# Nanobody variants against the BglG antiterminator

This site on the transcriptional antiterminator BglG from Bifidobacterium longum posed a mixed chemical problem: a binder had to cover nonpolar side chains on helices and loops while accommodating nearby charges of both signs.

Target sequence: MTGVIQQLLAVIESTYNIELDEHSVNVGRFITHLRYLFVRIHQHEQLSKEPEAIISSIMSSYAKASKCARLIASLIELRLDTMLTEDEVAYLTLHVARVTDQTNQNRSSDIPDHPRLAHMSQ

Starting nanobody: QVQLVESGGGMVQPGGSLRLSCAASGFVFSFDEMSWVRRAPGKGPEWVSTIEGHGRSTNYADSVKGRFTISRDNAKNTLYLQMNSLKPEDTALYYCAADDVVEDEYHWGQGTQVTVSS

In silico complex, binder last:
Amino acid sequence: MTGVIQQLLAVIESTYNIELDEHSVNVGRFITHLRYLFVRIHQHEQLSKEPEAIISSIMSSYAKASKCARLIASLIELRLDTMLTEDEVAYLTLHVARVTDQTNQNRSSDIPDHPRLAHMSQ
Amino acid sequence: QVQLVESGGGMVQPGGSLRLSCAASGFVFSFDEMSWVRRAPGKGPEWVSTIEGHGRSTNYADSVKGRFTISRDNAKNTLYLQMNSLKPEDTALYYCAADDVVEDEYHWGQGTQVTVSS
Repeated sequence: MTGVIQQLLAVIESTYNIELDEHSVNVGRFITHLRYLFVRIHQHEQLSKEPEAIISSIMSSYAKASKCARLIASLIELRLDTMLTEDEVAYLTLHVARVTDQTNQNRSSDIPDHPRLAHMSQ
Repeated sequence: QVQLVESGGGMVQPGGSLRLSCAASGFVFSFDEMSWVRRAPGKGPEWVSTIEGHGRSTNYADSVKGRFTISRDNAKNTLYLQMNSLKPEDTALYYCAADDVVEDEYHWGQGTQVTVSS
């Protein structure tokens, strides 16, 4: 799974012409959310409950991130031999938008960092 | 309007158990990672546990592993923390927090007090 994650980060880096530091808090949280998605795929419990209007609104509100998320989703589908729901693509879209947003770090709450387990249990 | 309301705190003897609840409204609960954070007297916030949106992926601080269990019921928009084998050092104000990915911000409750003492 680590190789898949590296490929997904490379797609984001290429799409946005940026560098992502795997050891940064923001990238660490993005990787955590990818692992959540992989667990849902493995358990056959993909996200599927949200109204189509909400999903469509997410995809249209984040045009660049949604394009990137569809590339990422295609790689996941190929590597894991699965089909992602539109809810999962919207989920990916939001997290791509978050990890690529240069202004996002100034709006963090003072909640402690996400658990190190996502980085340590691979 | 986002609201998070904790309940279930109280006083308990060492070795006892409590179950905290957090009722949530006003956001897309199933996309959001939910957390418990606690603040002991005279100390800063300490992360306790996190659960991803559908409830299968969980993480715990080392100090609570094996004693606390986080869970969620997405049909009821409710987050839970089952706390067993409580110790005096677990005494704190316990907050539920939501990482609202749609609005790109954190939401916090007002907290529920847990006191563990003889």

All structures and outcomes below were predicted by a model, and none was tested experimentally. Each design was built on and compared with the best so far, called the baseline. Mutations refer to the binder, and numbering is sequential along each chain, not an antibody scheme.

## D104Q

In CDR3, D104 formed a salt bridge with target R98 but lay near the like charge of target D101. Glutamine was predicted to strengthen binding greatly, and the design became the baseline. Q104 rested against target R98 and hydrogen-bonded to it and to the L94 backbone. The neutral amide probably relieved repulsion while adding a hydrogen-bond donor.

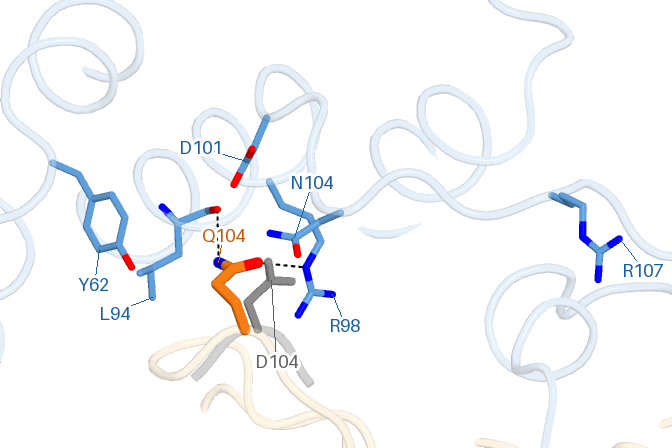
D104Q near target L94, R98 and D101, with the old side chain gray, the new one orange and target residues blue. The close-ups each come from a single predicted structure, whose polar contacts are dashed; some don't hold up in repeat predictions, and the text doesn't count them.

## D32A+E52D

D32 in CDR1 had no stable contact, while E52 in CDR2 touched target Y36 and paired with target R40. The mutations were predicted to be helpful, and both were kept. D52 preserved those interactions and A32 gained none, so their contacts did not explain the improvement.

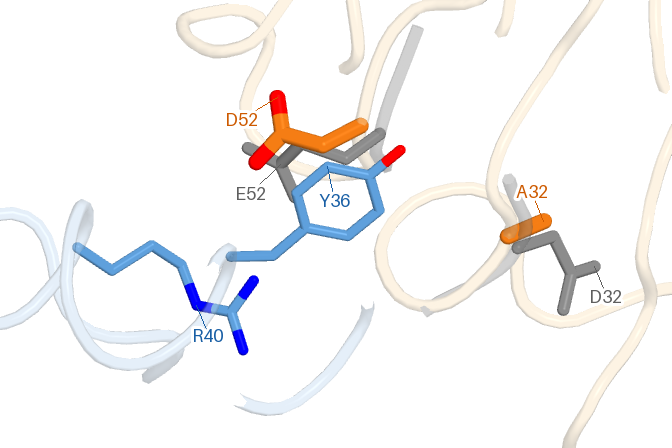
D32A+E52D with target Y36 and R40.

## R56W

R56 in CDR2 lay against target Q43 and formed a salt bridge with target E45. Tryptophan was predicted to be very harmful and was discarded. W56 pressed on target R40, E45 and Q46, while binder H54 lost its packing against E45, suggesting that the bulky ring crowded this region.

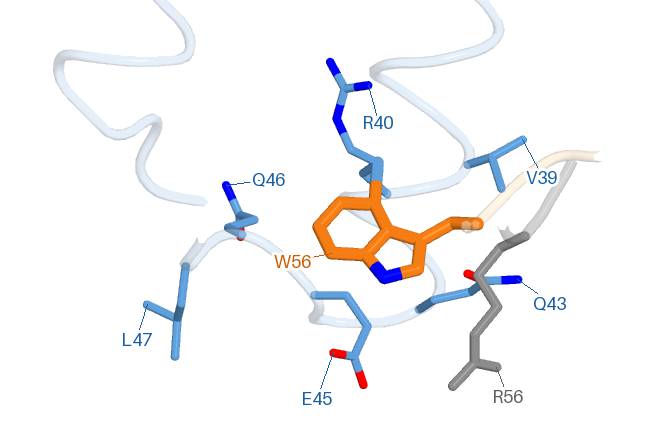
R56W beside target R40, Q43, E45 and Q46.

## R56N+Q104D

R56 contacted target Q43 and E45, and Q104 hydrogen-bonded to target L94, R98 and R107. By the model, this design was less likely to bind, and the baseline stood. N56 hydrogen-bonded to target Q43. D104 regained its salt bridge but again faced target D101, and this reversal could by itself account for the decline.

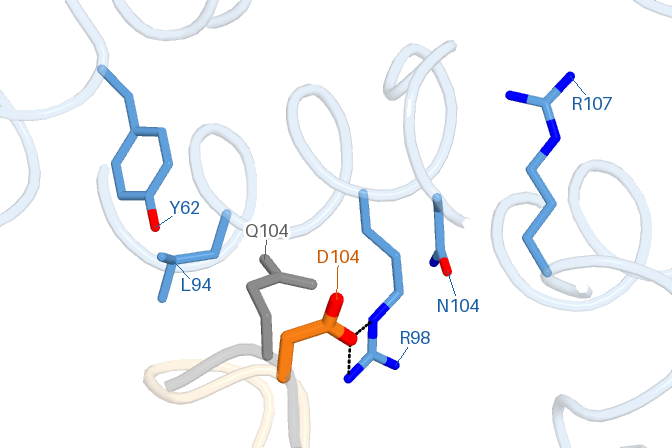
Q104D with target L94, R98 and R107.

## S35G+D99E

S35 in CDR1 made no consistent contact, whereas D99 in CDR3 formed a salt bridge with target R98. The pair was predicted to weaken binding sharply and was dropped. The model could not place the binder reliably. Glutamate may have been too long, or glycine may have loosened the fold.

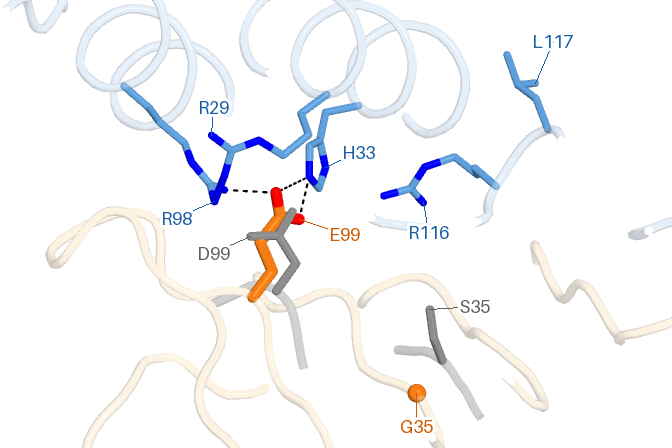
S35G+D99E with target R29, H33 and R98.

## D99W+Q104A

Both D99 and Q104 engaged target R98, and Q104 also bonded to target L94 and R107. The model rated this design far less likely to bind, and it was set aside. Its binding geometry was uncertain, plausibly because the arginine had lost two polar partners.

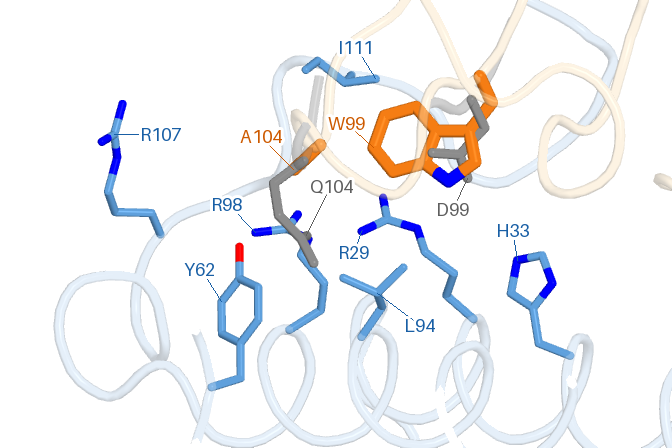
D99W+Q104A with target L94, R98 and R107.

## S30H+D99P

S30 in CDR1 hydrogen-bonded to target E50, and D99 paired with target R98. These mutations were predicted to be very harmful, and neither was kept. No dependable complex emerged. Proline removed a charge and may have distorted CDR3, although the histidine could also have contributed.

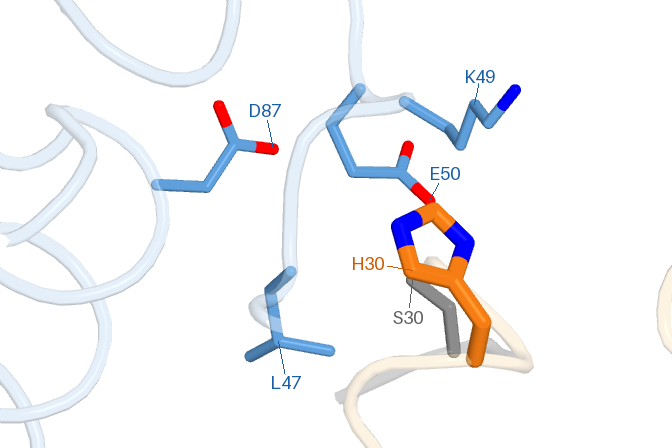
S30H laid onto the earlier design's pose, near target L47, K49, E50 and D87.

## Q104N+E105R

Q104 bonded to target L94, R98 and R107, while its neighbour E105 had no regular partner. Predicted binding weakened, leaving the baseline in place. Binder N104 kept only the bond to target R98, and R105 found no lasting contact. Asparagine was probably too short to reach the target backbone, though the charge reversal may also have mattered.

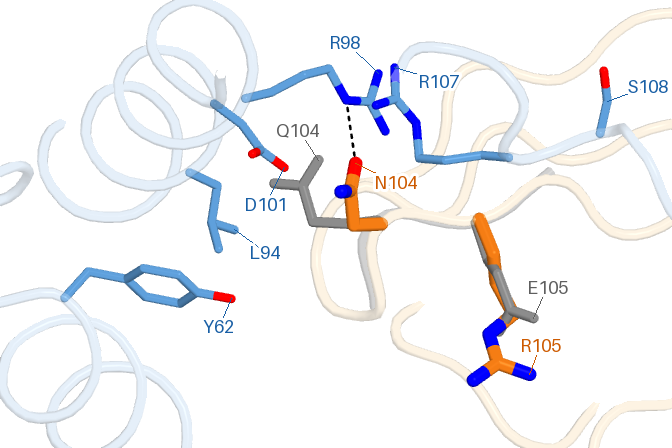
Q104N+E105R with target L94, R98, D101 and R107.

## R56S+V101F

R56 met target Q43 and E45, and V101 in CDR3 nestled against target L94, H95 and R98. The design was much less likely to bind, by the model, and was not retained. S56 lost contact, while F101 touched the same three residues as valine from a shifted pose. The larger ring may have displaced the binder.

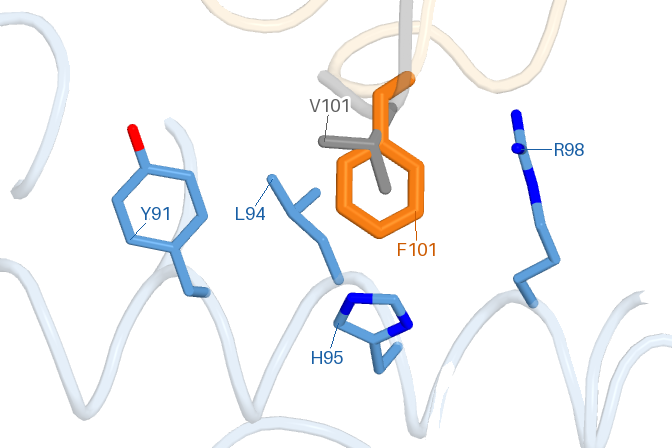
V101F among target Y91, L94, H95 and R98.

## F31Y+E33H

In CDR1, F31 contacted target L47, E50, D87, A90, Y91 and L94, while E33 touched target H33 and hydrogen-bonded to target Y36. The combination was predicted to weaken binding greatly and was discarded. Without a trustworthy pose the cause remained unclear, though losing the glutamate's hydrogen bond was one possibility.

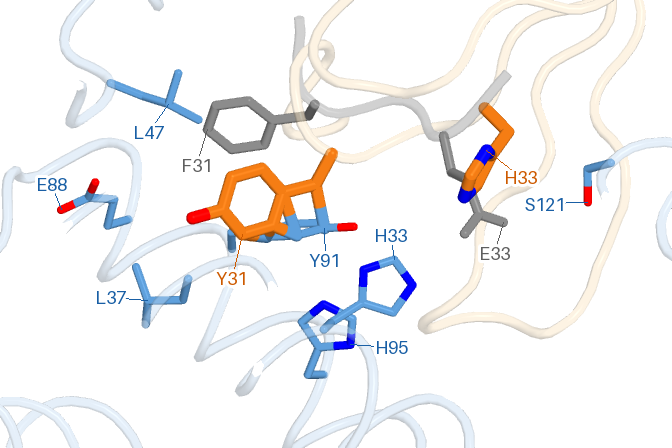
F31Y+E33H with target H33, L47, Y91 and H95.

## E103N

E103 in CDR3 had no persistent contact with the target. Asparagine was predicted to be harmless but offered no clear gain, so the baseline was unchanged. N103 also lacked a partner, consistent with a position outside the interface.

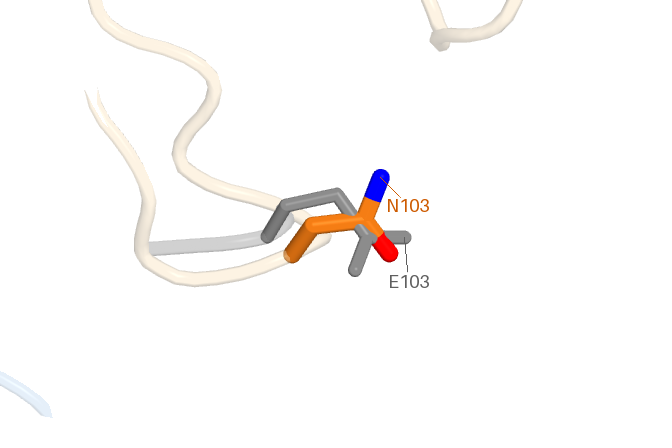
E103N, with no target residue close enough to draw.

## S57F+Y106W

S57 in CDR2 touched target Y36, and Y106 in CDR3 lay against target I111. Enlarging both was predicted to be harmful, and neither change was kept. F57 additionally reached target V39 and W106 reached target H114, but the binder shifted and its E33 lost packing against target H33 and Y36. The added contacts apparently came at the expense of the existing fit.

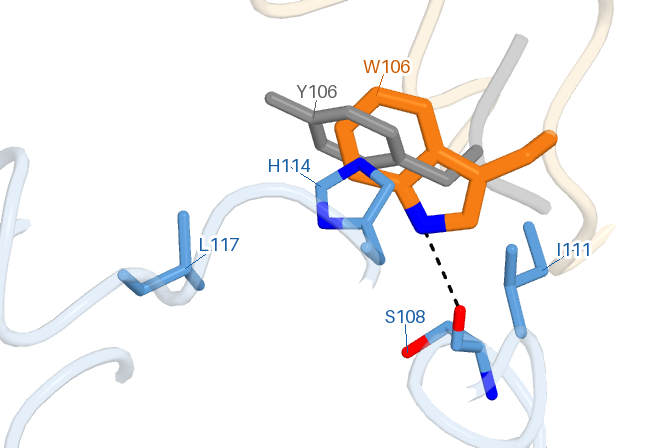
Y106W near target I111, H114 and L117.

## F31Y+S35A

F31 occupied the target patch around L47, Y91 and L94, while S35 had no steady partner on the target. The model judged this design far less likely to bind, and it was dropped. No reliable pose was available to explain why. S35 may have supported the binder's own structure, but its role was not isolated.

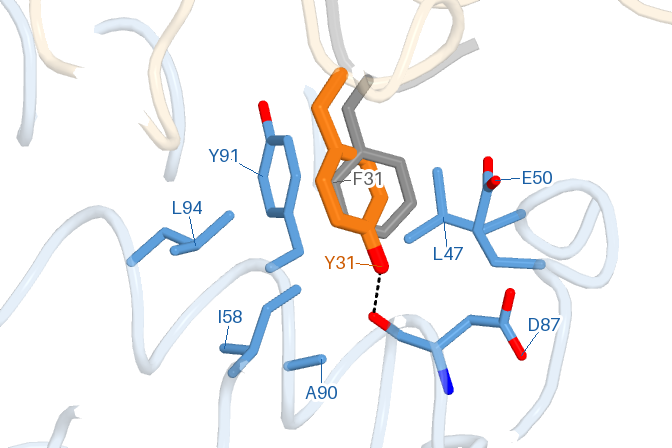
F31Y with target L47, D87, Y91 and L94.

## D52I+D99S

D52 and D99 formed salt bridges with target R40 and R98, respectively, and D52 also touched target Y36. Replacing both was predicted to be very harmful, so the aspartates stayed. The model settled on no convincing arrangement, perhaps because both arginines had lost their countercharges.

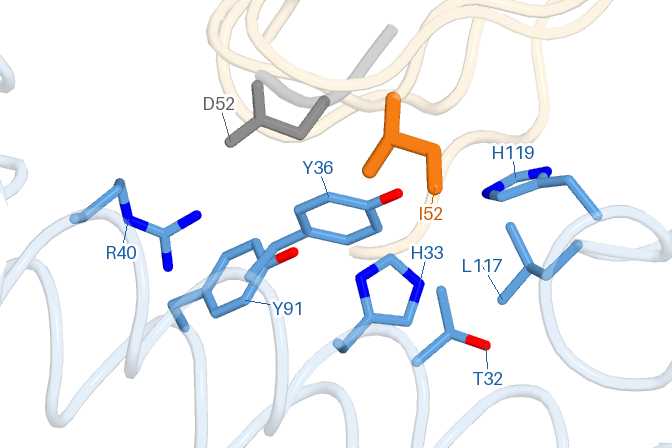
D52I with target H33, Y36 and R40.

## F31Y+R56G

F31 sat in its largely nonpolar patch with target D87 alongside, and R56 contacted target Q43 and E45. This pair was predicted to strengthen binding and entered the baseline. Y31 hydrogen-bonded to target D87 but gave up target A90 and Y91, while G56 only grazed target V39 and Q43.

The salt bridge from R56 was thus dispensable here. The new hydroxyl bond, glycine's flexibility or both may have helped. The earlier losses with F31Y probably depended on the accompanying mutations.

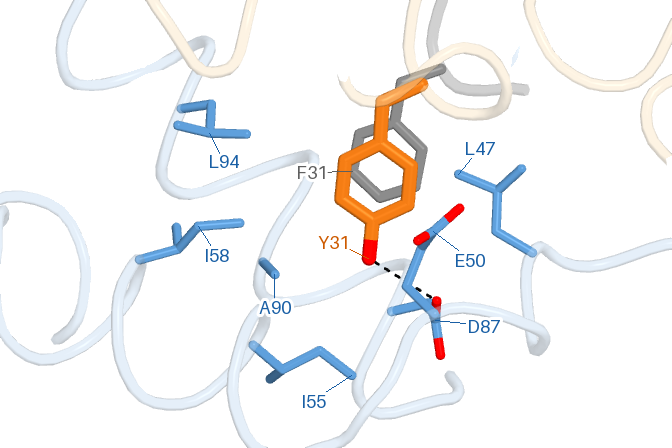
F31Y among target L47, E50, D87 and L94.

## N59D+V101T

N59 in CDR2 hydrogen-bonded to target Q122, and V101 contacted target L94, H95 and R98. Predicted binding weakened greatly, and the baseline was retained. In a shifted pose, D59 merely brushed target H114, and T101 kept only target L94. Threonine resembles valine in size, so its polarity may have been unsuitable, although the lost bond to Q122 could also have contributed.

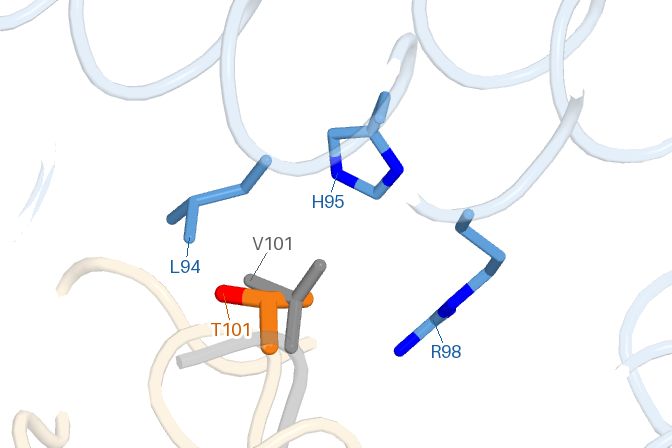
V101T beside target L94, H95 and R98.

## The final design

The best design carried F31Y+D32A+E52D+R56G+D104Q. By the model, it was far more likely to bind than the starting nanobody, and its interface was predicted with confidence.

Final sequence: QVQLVESGGGMVQPGGSLRLSCAASGFVFSYAEMSWVRRAPGKGPEWVSTIDGHGGSTNYADSVKGRFTISRDNAKNTLYLQMNSLKPEDTALYYCAADDVVEQEYHWGQGTQVTVSS

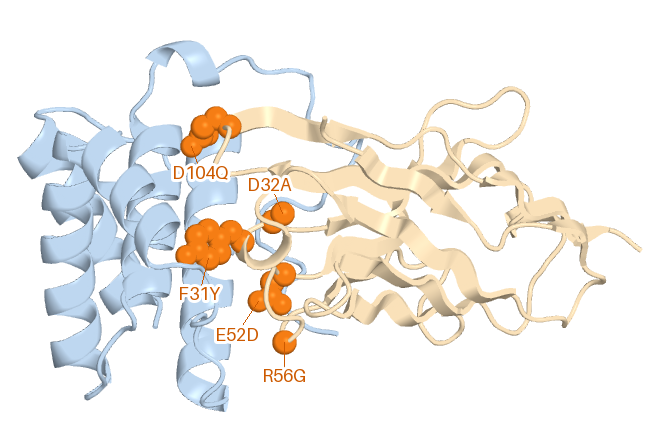
The whole final complex, with the target pale blue, the binder pale orange and side chains that differ from the start as orange spheres.

## What the target wants from a binder

Around target R98, the predictions favored aspartate at binder position 99, a compact nonpolar valine at 101 and glutamine at 104. The last preference was the best isolated: near target D101, a neutral amide did much better than an acid.

Elsewhere, the favored design placed an aromatic ring at binder position 31 against target L47 and L94, with its hydroxyl reaching target D87. Binder E33 hydrogen-bonded to target Y36, binder D52 paired with target R40, and binder H54 bonded to target E45. The binder's V37, P45, W47, Y106 and W108 supplied nonpolar surface for the target loop from I111 to P115.

The predictions disfavored tryptophan at binder position 56, where glycine was accommodated. Paired mutations also argued, less conclusively, against replacing binder D99 or S35, making position 101 larger or polar, and enlarging 57 and 106 together. Overall, the model favored matching side-chain length and polarity to the site over adding bulk.